User: The target is a U-box domain-containing protein from Pentapetalae.

Target sequence: MLEIADPMQLVRLRPELFVELVRVLCDQISQQATKATLQLLVYICPRGRNKIKAAEAGVVPHLIDLLLNSSEKRVCEMILTVLDAVCRYAEGRSELLSHGAGLAIVSKKILRVSQVASERAVRILLSISKFCATINVLQEMLQLGVVAKLCLVLQLDCGSKTKERAREVLKLHARVWKNSPCIPTNLSSSYPD

Starting minibinder: MTEEEVEELFRNDSFYSSLNSADSPGNFYEAFSSPSGSSDKAKEIAKKISHSWQEVFGDVDDE

Predicted starting complex, target first:
Amino acid sequence: MLEIADPMQLVRLRPELFVELVRVLCDQISQQATKATLQLLVYICPRGRNKIKAAEAGVVPHLIDLLLNSSEKRVCEMILTVLDAVCRYAEGRSELLSHGAGLAIVSKKILRVSQVASERAVRILLSISKFCATINVLQEMLQLGVVAKLCLVLQLDCGSKTKERAREVLKLHARVWKNSPCIPTNLSSSYPD
Amino acid sequence: MTEEEVEELFRNDSFYSSLNSADSPGNFYEAFSSPSGSSDKAKEIAKKISHSWQEVFGDVDDE
Repeated sequence: MLEIADPMQLVRLRPELFVELVRVLCDQISQQATKATLQLLVYICPRGRNKIKAAEAGVVPHLIDLLLNSSEKRVCEMILTVLDAVCRYAEGRSELLSHGAGLAIVSKKILRVSQVASERAVRILLSISKFCATINVLQEMLQLGVVAKLCLVLQLDCGSKTKERAREVLKLHARVWKNSPCIPTNLSSSYPD
Repeated sequence: MTEEEVEELFRNDSFYSSLNSADSPGNFYEAFSSPSGSSDKAKEIAKKISHSWQEVFGDVDDE
């Protein structure tokens, strides 16, 4: 039904739909119901104000909880895709950062699941880097290994857009991270070209 | 080193934990230097990170 839905129908979805979808994610009735709900959210959250309706329904903390417990490639990809869409909205970013594990699990999935998952995770981190980059967030990203992973992404065949975004994150905060002890200069000395 | 080989290393929670706890040169180097077989892949990763580090941060002003 929604696969061929009129675009106007997708922008007029009622907030109550998102509350019900979040309830399905929270209750975890079955793997099939969870996957169907994620598929629907992937389709609708990028459209209009739906990312706002989803965030206000409390979708972000439940997506983080699901991601913490998910190893299946397609499930991780769908969760990260919805998080990416919702993190275009300020409250979505705020909810991700306040969860306690949100930044950690998004960062952990980079170079762990698939190229699609890495792309979505890097897009989320770019959104955070542009709009929510307090000194505490930047220090947490460093301690989580984000800087090392993004540096590594630049040397791999991860798609040109993913590499471009990784470079942008690194450049945005280079002054903070350049002087950090978490990327030791002696590694360069120990592994000469 | 292929992207799939890198992903396999990062699926190893011990490897990921070592990366996150490396807040000093000694800790990072020890996590990736032992034993010699696994240290070759860790050295390759460290070399790639170092190359990107210099590429991105090498011209950044210290103001």

Reply: All structures and binding effects here are computed estimates, untested by experiment.

User: The first trial makes binder swaps A46S, S52Y, V56Y and V60I. On the target, Ala46 touches Tyr191, Ser52 hydrogen-bonds to Cys151 and Gln155, Val56 meets Leu170 and Lys171, and Val60 meets Ala174 and Lys178.

Reply: These swaps are predicted to destabilize the complex greatly, leaving no reliable pose. The tyrosines may be too bulky for this face of binder helix 4.

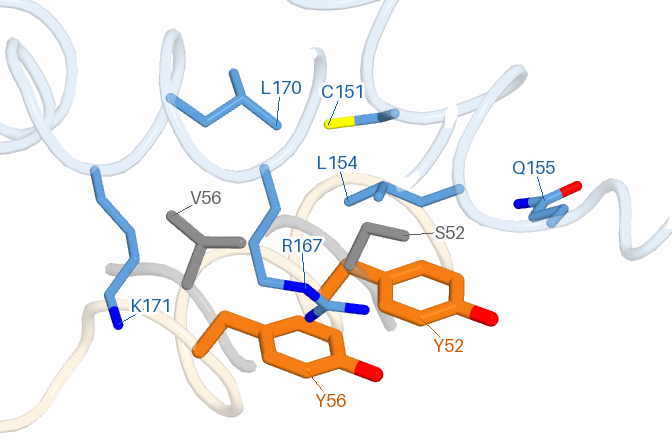
S52Y and V56Y near the target's Cys151, Gln155, Leu170 and Lys171, with old side chains gray, new ones orange and target residues blue. Each close-up shows one of several predicted models, with close polar atoms joined by dashes; the discussion ignores those that don't recur across predictions.

User: What about E7T, F10R, D23S and I49V? Glu7 and Phe10 contact the target's Leu111 and Arg112, Ile49 rests on its Ala148 and Leu152, and Asp23 has no lasting partner.

Reply: Severe destabilization is predicted, with the binder's placement uncertain. Arg10 would put positive charge near the target's Arg112 and Lys149, and Val49 may underfill a hydrophobic patch.

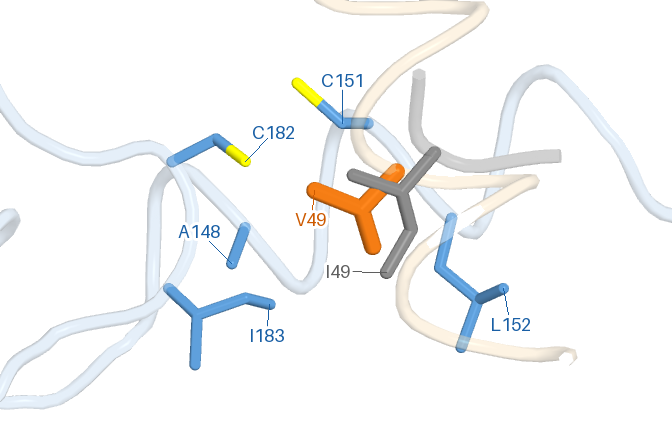
I49V beside the target's Ala148, Cys151 and Leu152.

User: Next are N20H, I49K and F57Y. Asn20 grazes the target's Leu144 and Gly145, Ile49 covers its Ala148 and Leu152, and Phe57 nestles among its Val147, Leu170, Ala174, Trp177 and Lys178.

Reply: The trio is predicted to destabilize the complex sharply, and no dependable pose emerges. Burying a charge or hydroxyl in these greasy sites is probably costly.

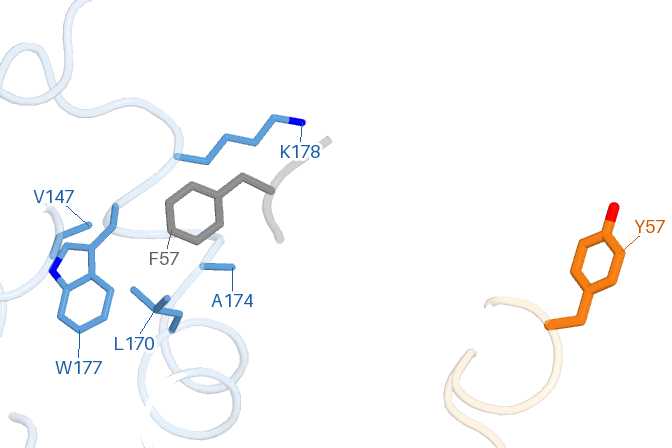
F57Y, laid onto the earlier pose, among the target's Val147, Leu170, Ala174 and Trp177.

User: And V6M, K43Y and D62K? On the target, Val6 touches Leu111 and Leu156, Lys43 brushes Tyr191, and Asp62 forms a salt bridge with Lys178.

Reply: The predicted complex is far less stable, with no clear arrangement. Methionine may crowd the leucines, and Lys62 could repel the target's Lys178.

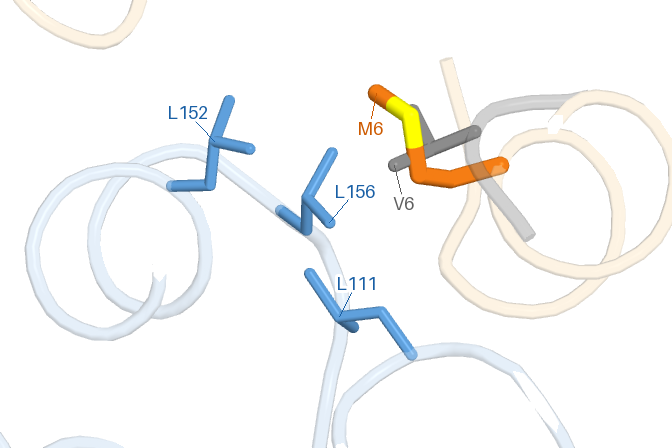
V6M near the target's Leu111, Leu152 and Leu156.

User: How do S52K and D62Q fare? Ser52 lies against the target's Cys151, Leu154 and Gln155, while Asp62 pairs with its Lys178.

Reply: They are predicted to destabilize the complex heavily, and the binder finds no settled position. Lysine, like tyrosine, may not fit at 52, though the lost salt bridge could contribute.

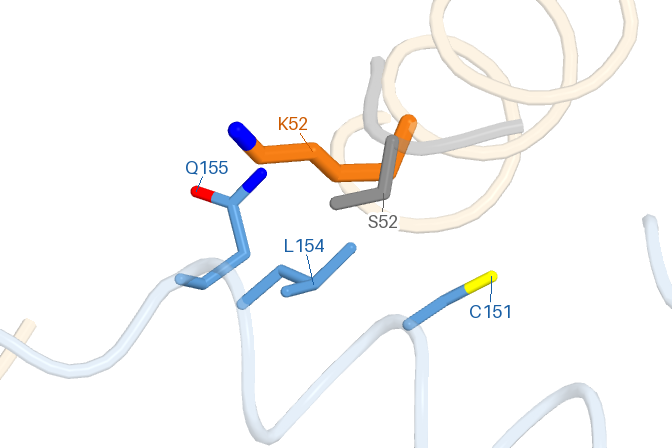
S52K against the target's Cys151, Leu154 and Gln155.

User: Take D23Y, S33N and K43P. Asp23 and Ser33 make no stable contact, and Lys43 skims the target's Tyr191.

Reply: This set is predicted to destabilize the complex. Tyr23 reaches the target's Ala148 and Asn33 grazes its Tyr191, but the binder's Pro43 and Ala46 are out of contact. Proline may distort helix 4.

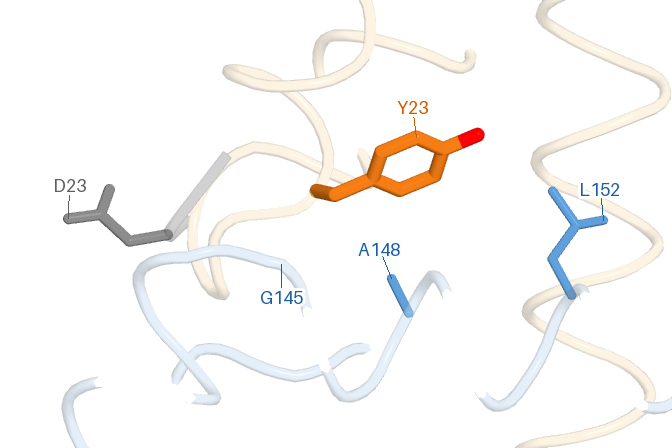
D23Y near the target's Gly145, Ala148 and Leu152, with the old binder laid onto the new pose.

User: What of E7P and D59H? Glu7 lies along the target's Leu111, Arg112 and Ser114, and Asp59 makes a salt bridge with its Lys171.

Reply: A large loss of stability is predicted, without a trustworthy pose. Proline could disrupt helix 1, and both swaps remove acids near positive target residues.

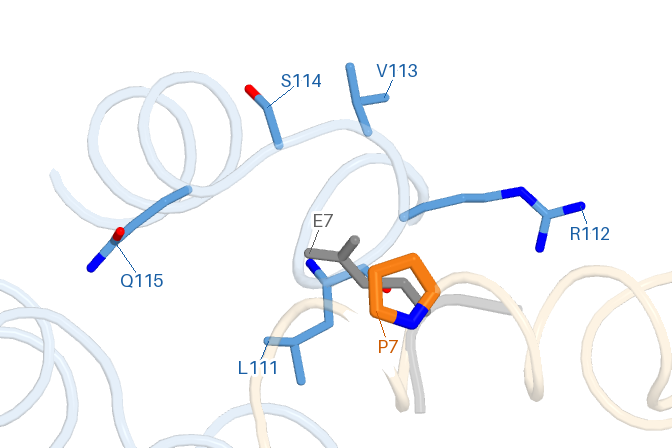
E7P beside the target's Leu111, Arg112 and Ser114.

User: Now M1E, L19A, F28H and F57S. Met1 brushes the target's Leu156, Leu19 and Phe28 lack consistent partners, and Phe57 fills the pocket by its Trp177.

Reply: Together they are predicted to destabilize the complex drastically, leaving the pose unresolved. Serine would leave that pocket largely empty, and the swaps at 19 and 28 may loosen the binder's fold.

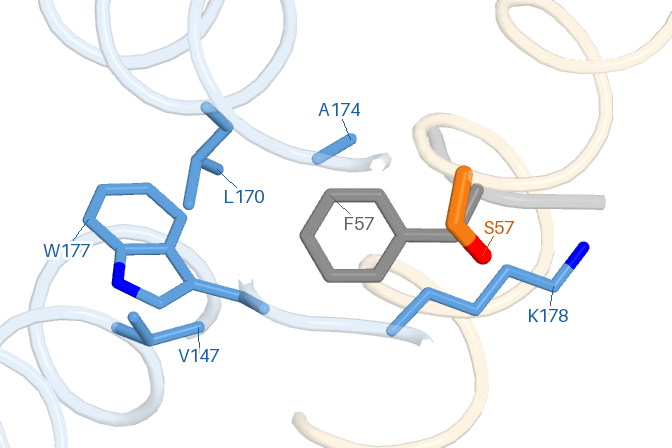
F57S among the target's Val147, Leu170, Ala174 and Trp177.

User: Consider E3R and A22S. Glu3 touches the target's Leu111 and Cys158 and hydrogen-bonds to its Gln115, while Ala22 has no regular contact.

Reply: The pair is predicted to stabilize the complex and replaces the start as the running best. Arg3 keeps the Gln115 bond and adds one to the backbone of the target's Asp157, plausibly through its longer reach. Ser22 only grazes the target around Ala104 and Leu144.

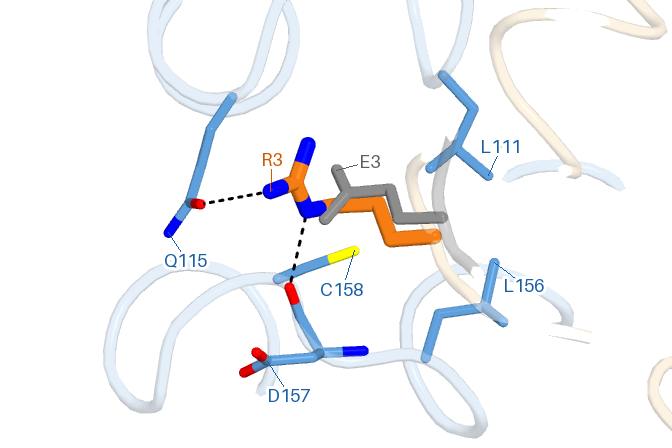
E3R near the target's Gln115, Asp157 and Cys158.

User: What about Y16E, N20I and S38F on that design? Tyr16 and Ser38 have no steady partners. Asn20 now touches the target's Lys108 and hydrogen-bonds to its Leu144 backbone and Lys149.

Reply: Stabilization is predicted, so all three carry forward. Glu16 forms salt bridges with the target's Lys108, Arg112 and Lys149, and the binder's Asp13 also engages Lys108 and Arg112. Ile20 rests on the target's Gly145, Ala148 and Lys149, while Phe38 stays unengaged. Matching that positive cluster likely helps, though no swap is isolated.

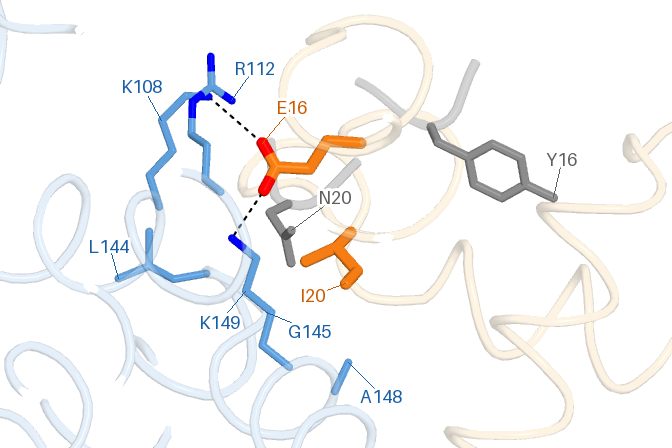
N20I and Y16E near the target's Lys108, Arg112, Gly145 and Lys149, with the old binder laid onto the new pose.

User: Then R11Q and Y29F? Arg11 hydrogen-bonds to the target's backbone at Arg112 and Val113, and Tyr29 leans on its Pro184 and Leu187.

Reply: Predicted stability is about unchanged, so the running best stands. Gln11 keeps only the Arg112 bond, Phe29 adds the target's Ile183, and Arg3 loses its Asp157 bond. Gains and losses may cancel.

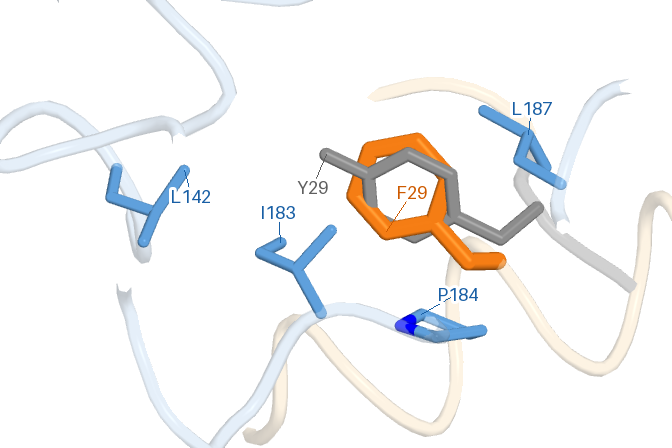
Y29F beside the target's Ile183, Pro184 and Leu187.

User: How about R11L, D13T, F32W and I45L? On the target, Arg11 bonds to the backbone, Asp13 pairs with Lys108 and Arg112, Phe32 touches Leu187, and Ile45 touches Leu152.

Reply: They are predicted to destabilize the complex and are not kept. The binder shifts: Leu45 holds its contact, but Leu11 only skims the target's Arg112, and Thr13 and Trp32 disengage. Lost hydrogen bonds and salt bridges are a likely cause.

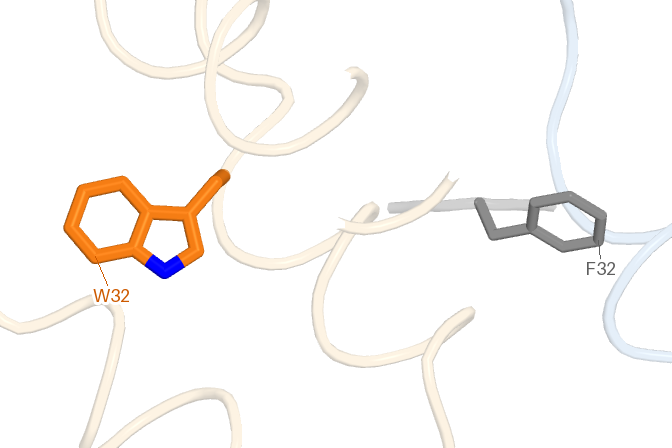
F32W, with the old binder laid onto the new pose and no target residue close enough to draw.

User: Next come D23K, F28W, S52G and E63N. Phe28 touches the target's Ala148, Ser52 bonds to its Cys151 and Gln155, and Asp23 and Glu63 currently lack firm partners.

Reply: This combination is predicted to stabilize the complex, becoming the running best. Trp28 spans the target's Ala148, Ile183 and Leu187. Gly52 gives up serine's bonds, Asn63 brushes the target's Arg175, and Lys23 stays free. The binder's Trp53 and Glu55 gain the target's Leu187 and Arg167, respectively. Broader hydrophobic coverage may help, and glycine may let helix 4 settle closer.

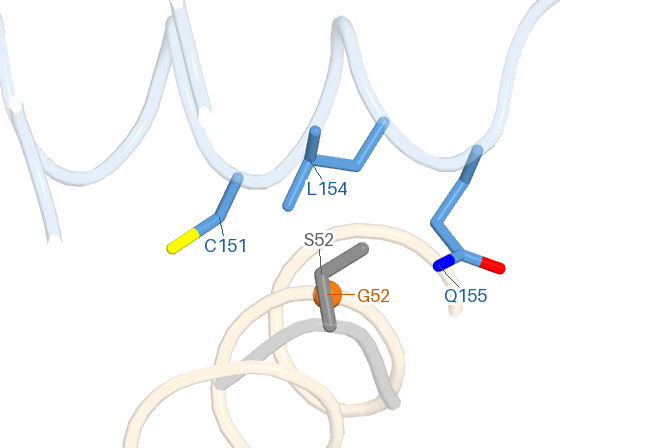
S52G beside the target's Cys151, Leu154 and Gln155.

User: And R3V with L19F? Arg3 hydrogen-bonds to the target's Gln115 and Asp157, while Leu19 has no persistent contact.

Reply: The predicted complex is less stable, so both are dropped. Val3 touches the target from Gln115 to Leu156, Asp157 and Cys158 without hydrogen bonds, Phe19 finds no partner, and Glu16 loses the target's Lys108. The missing polar contacts may explain it.

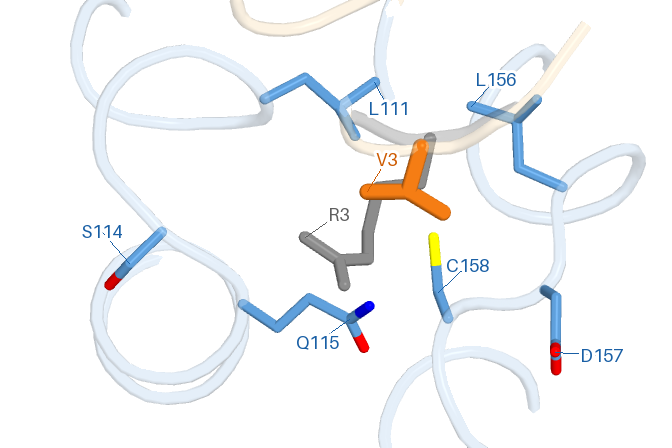
R3V near the target's Gln115, Leu156, Asp157 and Cys158.

User: What about D13L, F32H, V56L and V60I? On the target, Asp13 pairs with Lys108 and Arg112, Phe32 covers Leu187 and Tyr191, Val56 meets Leu170 and Lys171, and Val60 meets Ala174 and Lys178.

Reply: These are predicted to destabilize the complex severely, with no credible pose, and the running best stays. Leucine cannot form Asp13's salt bridges, and enlarging both valines may again crowd helix 4.

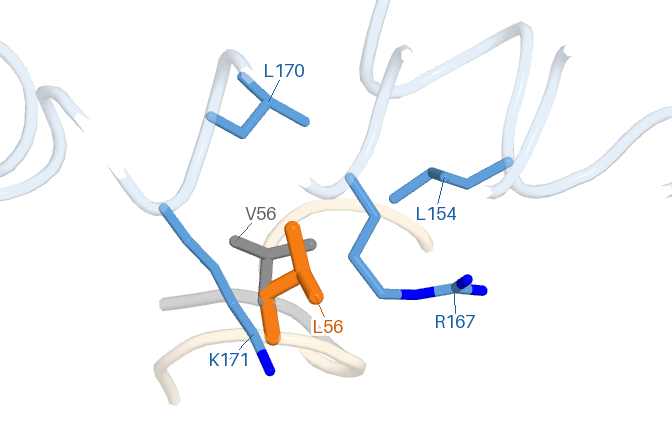
V56L near the target's Leu154, Arg167, Leu170 and Lys171.

User: Which design is best overall, and what does this target want?

Reply: The best carries E3R, Y16E, N20I, A22S, D23K, F28W, S38F, S52G and E63N, and is predicted to form a far more stable complex than the start.

Final sequence: MTREEVEELFRNDSFESSLISSKSPGNWYEAFSSPSGFSDKAKEIAKKISHGWQEVFGDVDDN

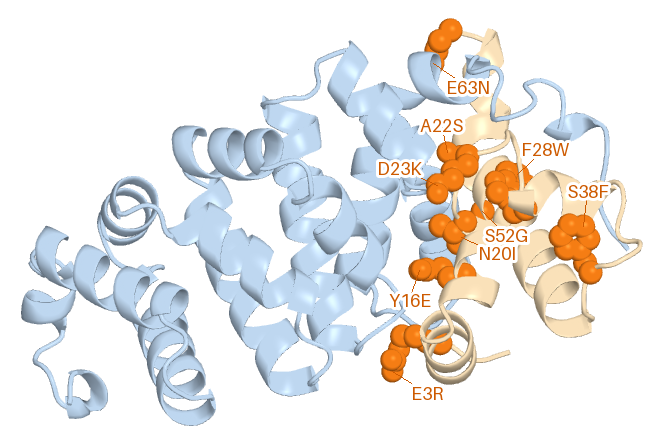
The final complex, with the target pale blue, the binder pale orange and changed side chains as orange spheres.

Because swaps came in groups, each preference is an inference. The predictions favor acids at binder positions 13 and 16, facing the target's Lys108, Arg112 and Lys149, and long hydrogen-bond donors at 3 and 11.

They also favor hydrophobic binder residues: Val6 and Phe10 on the target's Leu111, Ile49 on its Ala148 and Leu152, Phe57 in the pocket by its Trp177, and aromatics at 28, 29, 32 and 53 around its Leu187. Position 52 appears to need a tiny side chain, with valines suiting 56 and 60.

The predictions argue against bulk at those three positions, prolines within helices, polar groups at 49 or 57, and removing the acids that face the target's positive cluster.